Side-chain recognition between a minibinder and a peroxiredoxin

The surface that this 80-residue minibinder covers on its target, a thioredoxin-dependent peroxiredoxin, is made of helices and loops. It includes a proline-rich loop, a stretch of aromatic and aliphatic side chains, and a helical patch of charged residues. All structures and effects on binding described here are computed, and none is measured.

Target sequence: MGNLQSKLDAFRTNLEAGNPPYNVPYSVVEAMHRATAELKSSGQPERALKVGDRAPAFRLKDSEGGVVSSSALLETGPLIVSFYRGIWCPYCNMELQALQDALADYKKLGASLVAISPQTQPNSRKSVRENGLTYPILSDIGGEVGAAFGLKFGLPGYLVELYRKAKIDLPRFNDDPEWTLPMPARYVISRSGFIVYADVSADYTRRPEPEELLPALRNATHERSPFPAASRSHLPT

Starting binder sequence: GLEELLEAFKEKVGGNEELFELPKDVVIELLENSDDDEEYNFFFVIQAVNILERLVKNYPDLSPEEITEMFREDAADFVQ

The two are predicted to dock like this:
Amino acid sequence: MGNLQSKLDAFRTNLEAGNPPYNVPYSVVEAMHRATAELKSSGQPERALKVGDRAPAFRLKDSEGGVVSSSALLETGPLIVSFYRGIWCPYCNMELQALQDALADYKKLGASLVAISPQTQPNSRKSVRENGLTYPILSDIGGEVGAAFGLKFGLPGYLVELYRKAKIDLPRFNDDPEWTLPMPARYVISRSGFIVYADVSADYTRRPEPEELLPALRNATHERSPFPAASRSHLPT
Amino acid sequence: GLEELLEAFKEKVGGNEELFELPKDVVIELLENSDDDEEYNFFFVIQAVNILERLVKNYPDLSPEEITEMFREDAADFVQ
Repeated sequence: MGNLQSKLDAFRTNLEAGNPPYNVPYSVVEAMHRATAELKSSGQPERALKVGDRAPAFRLKDSEGGVVSSSALLETGPLIVSFYRGIWCPYCNMELQALQDALADYKKLGASLVAISPQTQPNSRKSVRENGLTYPILSDIGGEVGAAFGLKFGLPGYLVELYRKAKIDLPRFNDDPEWTLPMPARYVISRSGFIVYADVSADYTRRPEPEELLPALRNATHERSPFPAASRSHLPT
Repeated sequence: GLEELLEAFKEKVGGNEELFELPKDVVIELLENSDDDEEYNFFFVIQAVNILERLVKNYPDLSPEEITEMFREDAADFVQ
């Protein structure tokens, strides 16, 4: 129940069928699929940070201008980081809501949750407001944190033209003349600063279920374990 | 078209005419002031429907006028 991917699939199938009220042209669907296929084969997904990598530290402003430090959050417990594209992305909005629904479970395990996008602070404030969020939404102006995680990619020219026509003005949303975005991604960072869960998708219509990271999160909160998260469940008593 | 959009609006507000009528007027105004490329206004339509749904869901205690002010601010991003 509450399956995020099922909601995303229902929305996508409706749009791609060209159904009212949206009436998305087939050429748009085809261009979006082409862009995803090219990103998948580009090598960019393989450059993203993975389980076992040290997570880059960051200090970013939240939607109200307060500074949020990844190092400070890690002092209190594991940190969940969700990279998303922006308020303009329907799939991202559904994901942000699903993470909000899971937030209490994350907090019970001692974790903090933040979401990061390249949007300006005013647009990040809209992400908070429209989705009813109570966790920090951070603005990564210029996409530098996303790039440090290996997530940043540039849009091909045909997609830039489509976005311009559809009024998806990334330079305005991001206050950045580049046409770049992060691949959607979700990480869990242990208190020692290492990635212990990673899900990175070149397909912007696919997002992992909020509960998928829970095993890695439980293992990250057990401070006395001498073993990797995967092996602790098999230790003899 | 507009008729399909307005039917989607009615669905998202459960047929509540007060929550429907003012955002309808905003949509008409925004579309009349947009450029002439109607083939590519599908993204505005997606956004308008989804913005209204999220605002009505998350702000059940706000007046239709208050919802509509928020709706206009957010939906305008997608016609300019």

The binder's third helix runs from the target's P21 and Y22, past W88, to E130, while its fourth helix faces K126, R129, R172 and F173. Each step makes substitutions in the binder and compares the result with the parent sequence, meaning the best design so far.

1. A8S, Y40K and L55I together are predicted to weaken binding. Binder S8 still touches target P21, but K40 loses the tyrosine's packing against target K165, and I55 only grazes target E130. Binder F43 also trades target W88 for A166. Placing one lysine near another may be unfavorable, though no single substitution can be blamed. The parent sequence stays.

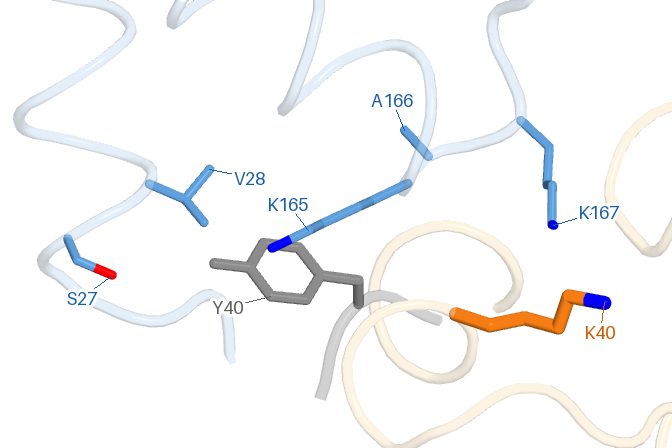
Y40K near target K165, A166 and K167, with the old side chain gray, the new one orange and target residues blue. Here and below, any dashes link polar atoms that lie close in one sampled model; the text follows the consensus of the predictions, so the two can differ.

2. With F43M, V45W and I51H, predicted binding is greatly diminished. Binder M43 keeps target I168 and reaches A166 but leaves W88, while W45 keeps target Y22 and leaves P21. Binder H51 gains a hydrogen bond to target E130, and binder E4 loses its bond to target N23. Losing the aromatic pairing with W88 is one plausible cost, and all three substitutions are dropped.

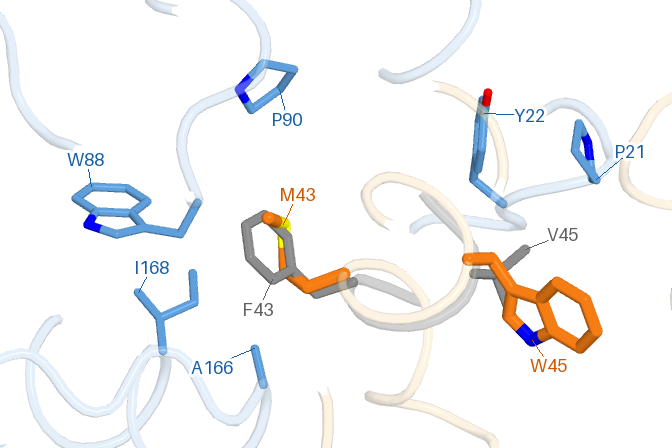
F43M and V45W with target P21, Y22, W88 and I168.

3. E4A, N50V and K57A leave predicted binding about the same. The alanines give up hydrogen bonds to target N23 and Q97, whereas binder V50 rests against target F11, which the asparagine hardly reached. Either those bonds are worth little or the new nonpolar contact offsets them. The parent sequence is retained.

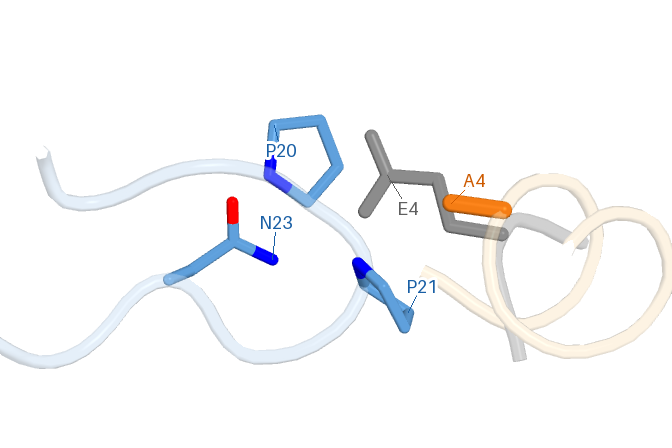
E4A beside target P20, P21 and N23.

4. The combination of E4Q, D77P and F78Y is predicted to have little effect on binding and is not adopted. Binder Q4 and Y78 reproduce the contacts of the residues they replace. Binder P77 keeps a backbone hydrogen bond to target R172 but loses the aspartate's salt bridges to K126 and R172 and its packing on F173. Those ion pairs may contribute little, as often happens when water competes for charged groups.

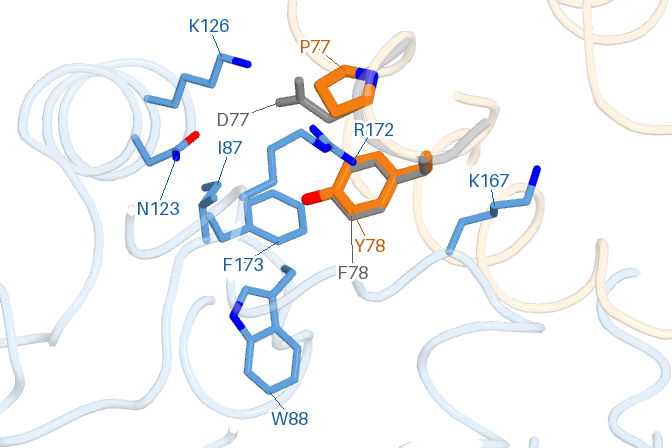
D77P and F78Y with target W88, K126, R172 and F173.

5. F42W alone makes no clear difference to predicted binding. Like the phenylalanine, the tryptophan lies against target V24, P25, V28 and A166, and it extends to L162. This nonpolar patch appears to have room for a larger ring without rewarding it, so F42 remains.

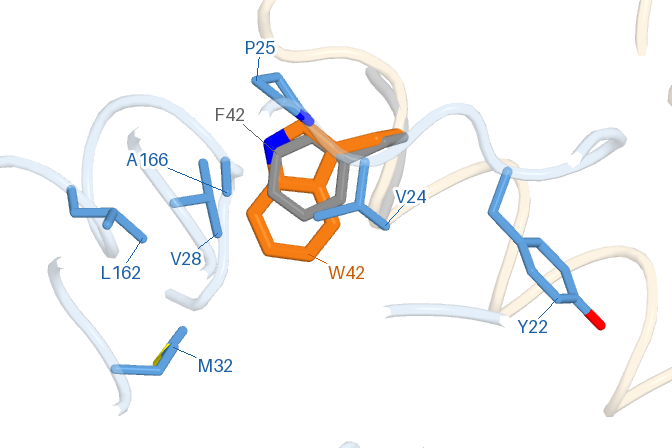
F42W against target V24, P25, V28, L162 and A166.

6. F43W, I46K and I51P are predicted to weaken binding severely. The variant cannot be placed on the target with confidence, so its contacts are unknown. In the parent sequence, binder I46 sits against target F11, L15 and Y22, where a charge would probably be poorly solvated. Proline at 51 could disrupt the third helix, and tryptophan at 43 could crowd target W88. These possibilities cannot be separated, and the set is discarded.

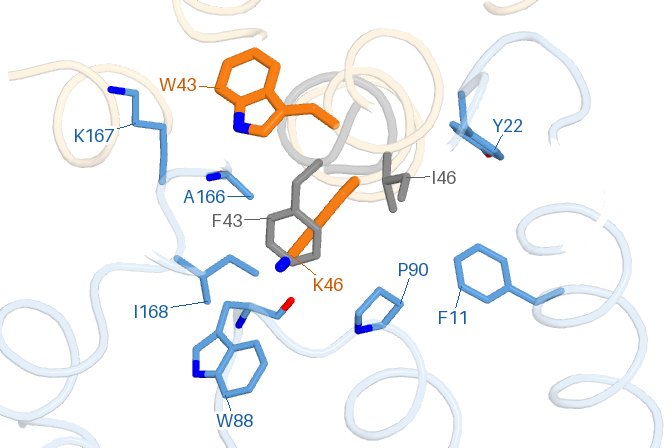
I46K and F43W, with the variant laid onto the parent sequence's pose, near target F11, Y22, W88 and I168.

7. After E4Q, V45N and Y59H, predicted binding is essentially unchanged. Binder Q4 lacks the hydrogen bond to target N23 this time, and N45 touches target Y22 but not P21. Binder H59 keeps the bond to the backbone of target R129 while losing the tyrosine's packing there. These positions seem to tolerate some variation, and the parent sequence stands.

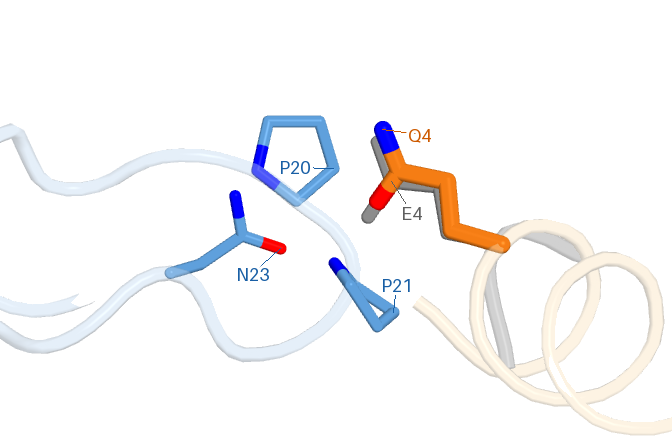
E4Q next to target P20, P21 and N23.

8. Introducing L5V, E39Y and F42A is predicted to diminish binding. Binder position 5 remains marginal to the interface. Of the patch that F42 covered, A42 reaches only target V24, while binder Y39 moves onto target P25, V28, L162 and K165 and hydrogen-bonds to S27. Binder F43 shifts toward the same patch, abandoning target W88 and I168. The large ring at 42 may therefore help keep its neighbor in place. None of the three is kept.

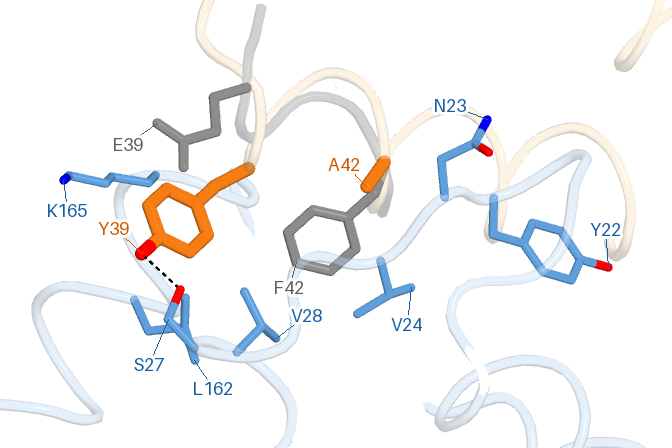
F42A and E39Y with target V24, S27, V28, L162 and K165.

9. G1H, M70D and V79E are jointly predicted to weaken binding and are set aside. None of the new side chains holds a steady contact. Binder G1 and V79 had little to lose, but M70 packed against target R129, and binder E73 now loses its salt bridge to that arginine too. Methionine may support the ion pair by lying along the arginine, a role that a short aspartate would fill poorly despite its complementary charge.

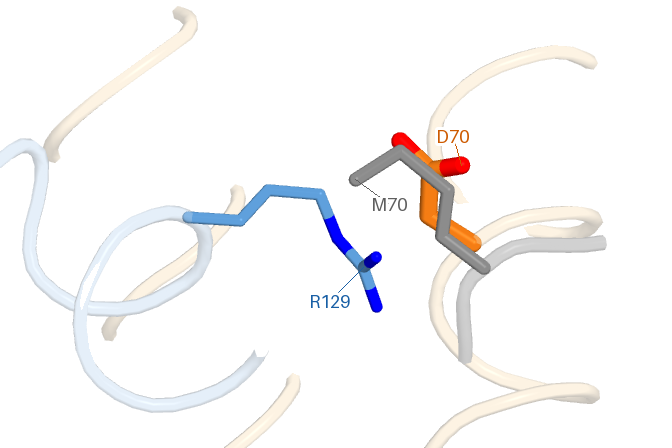
M70D near target R129.

10. On its own, F78Y is predicted to be roughly neutral for binding. The tyrosine packs against target W88 and F173 just as the phenylalanine does, and binder Y40 picks up a contact with target L162. As in step 4, the added hydroxyl finds no hydrogen-bond partner on the target. F78 is retained.

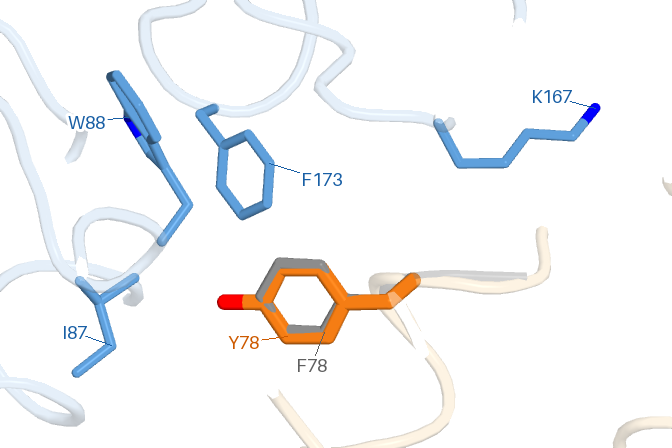
F78Y with target I87, W88 and F173.

11. Y59M leaves predicted binding much as it was. The methionine loses the hydrogen bond to the backbone of target R129 and scarcely meets that residue. Elsewhere, binder D36, N58 and D74 gain contacts with target K167, N131 and K126, respectively. The tyrosine's bond thus seems dispensable or easily compensated, but with no gain Y59 stays.

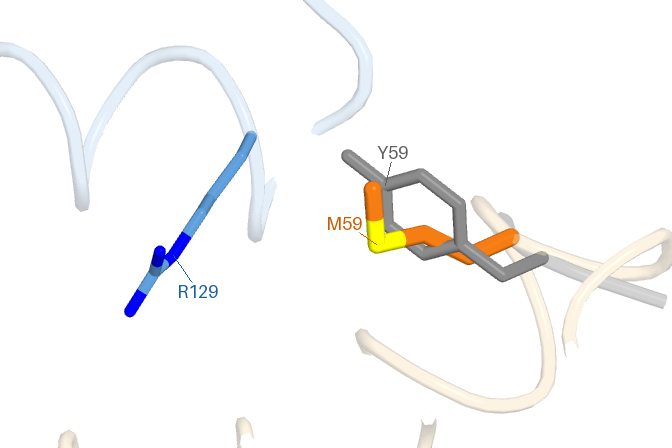
Y59M beside target R129.

12. V45P has no appreciable effect on predicted binding. The proline touches target Y22 but not P21, and binder E4 loses its hydrogen bond to target N23. Proline may be tolerated because this position lies near the start of the third helix, where its missing amide hydrogen matters less. It is not carried forward.

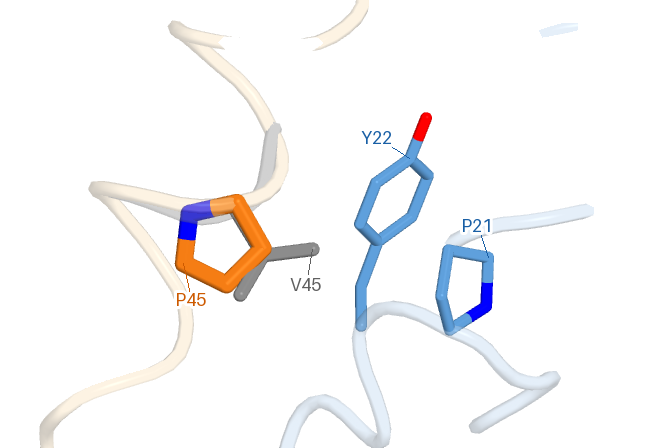
V45P against target P21 and Y22.

13. Shortening the side chain with I46V keeps predicted binding about level. The valine no longer reaches target L15 but still packs against F11 and Y22. Nonpolar contact with those rings may matter more than the extra reach. The parent sequence keeps I46.

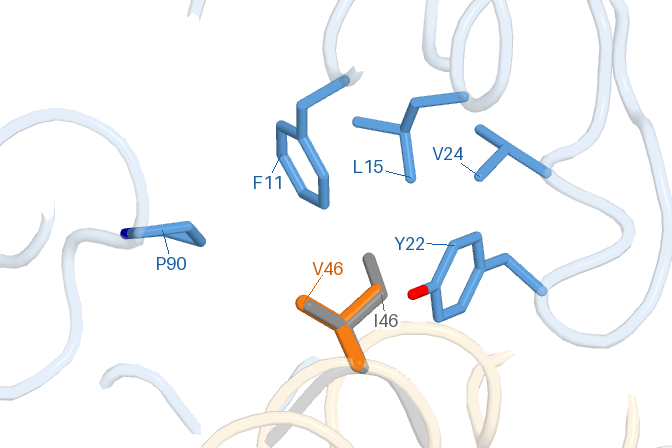
I46V among target F11, L15 and Y22.

14. V45K is predicted to strengthen binding. The valine simply packed against target P21 and Y22, whereas the lysine lies along Y22 and hydrogen-bonds to the backbone of both residues. The gain comes even though binder E4 loses its bond to target N23 and binder A8 leaves P21. A long chain ending in an ammonium group can plausibly reach loop carbonyls that asparagine, proline and tryptophan do not engage. This variant becomes the parent sequence.

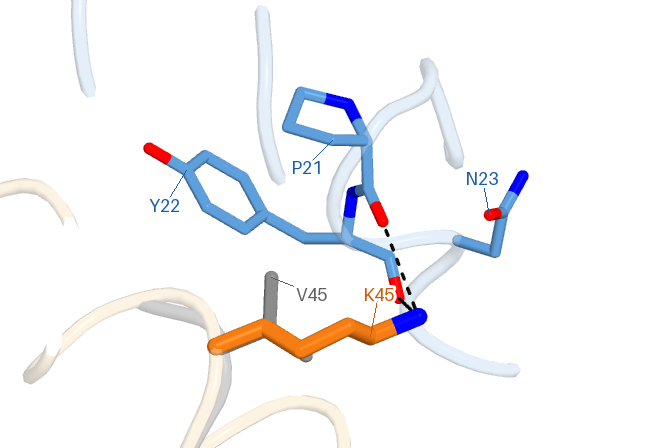
V45K at the target loop of P21, Y22 and N23.

15. K24E, Y40V and the reversion K45V are predicted to diminish binding. Binder position 24 has no steady contact with either charge. V45 recovers the packing on target P21 but forfeits the lysine's backbone bonds, and V40 loses target K165. Binder F43 and I46 also slip off target W88 and F11, respectively. The result agrees with step 14, although Y40V may share the cost, and the parent sequence with K45 is kept.

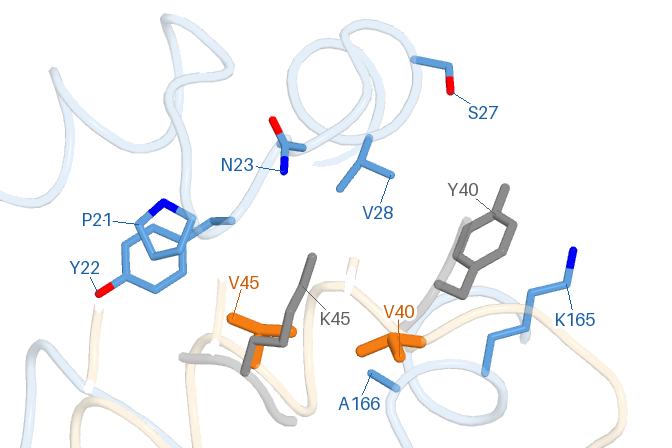
K45V and Y40V with target P21, Y22 and K165.

16. The single substitution Q47L is predicted to weaken binding. The leucine packs against target W88 and P90 but cannot make the glutamine's hydrogen bond to the W88 backbone. Binder K45 also loses its bond to target P21. Extra nonpolar contact apparently fails to repay the loss of a partner for the target's main chain, so Q47 stays.

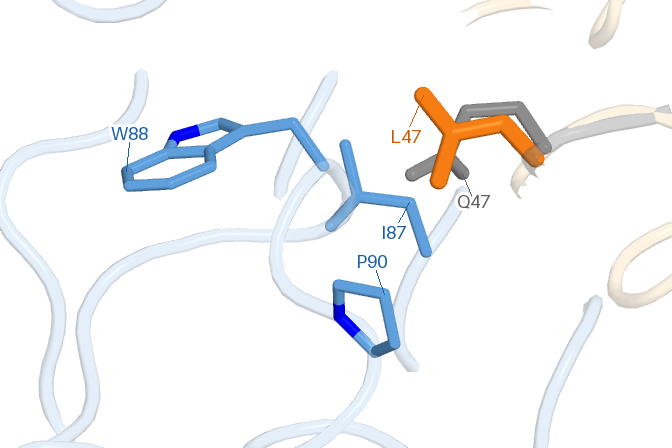
Q47L beside target I87, W88 and P90.

17. Together, F9L, D35G and N58F are predicted to boost binding. Binder position 9 has no steady contact before or after, and G35 gives up the salt bridge that D35 makes with target K167 in the parent sequence. Binder F58 exchanges a hydrogen bond to the backbone of target E130 for packing against Q97, N131 and G132. That broader contact is a likely source of the gain, but it is not tested alone. All three substitutions are carried forward.

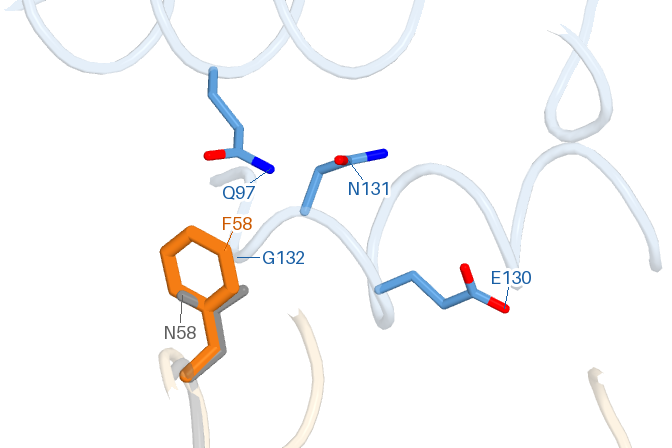
N58F with target Q97, E130, N131 and G132.

The best design overall is that of step 17, which differs from the start by F9L, D35G, V45K and N58F. It is predicted to bind more strongly than the starting design, and its interface is modelled with confidence.

Final binder sequence: GLEELLEALKEKVGGNEELFELPKDVVIELLENSGDDEEYNFFFKIQAVNILERLVKFYPDLSPEEITEMFREDAADFVQ

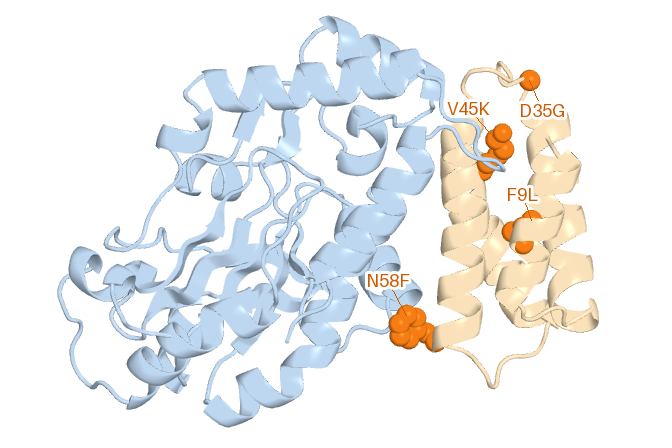
The final complex, with the target pale blue, the binder pale orange and side chains that differ from the start as orange spheres.

The predictions favor a binder whose third helix combines nonpolar packing with hydrogen bonds to the target's backbone. The clearest evidence supports lysine at binder position 45, for target P21 and Y22, and glutamine at 47, for target W88. Around these, the models favor a large aromatic at 42 over target V24, P25 and V28, phenylalanine at 43 against W88 and I168, and isoleucine or valine at 46 against F11 and Y22. Either phenylalanine or tyrosine serves at 78, beside target W88 and F173.

Support for binder Y40 on target K165, M70 on R129 and F58 near N131 comes only from combined substitutions. Binder positions 4, 57, 59 and 77 appear more forgiving, despite their polar contacts. The predictions argue against leucine at 47 and, less directly, against a charge at 46, proline at 51, a small residue at 42 and changes that draw binder F43 away from target W88.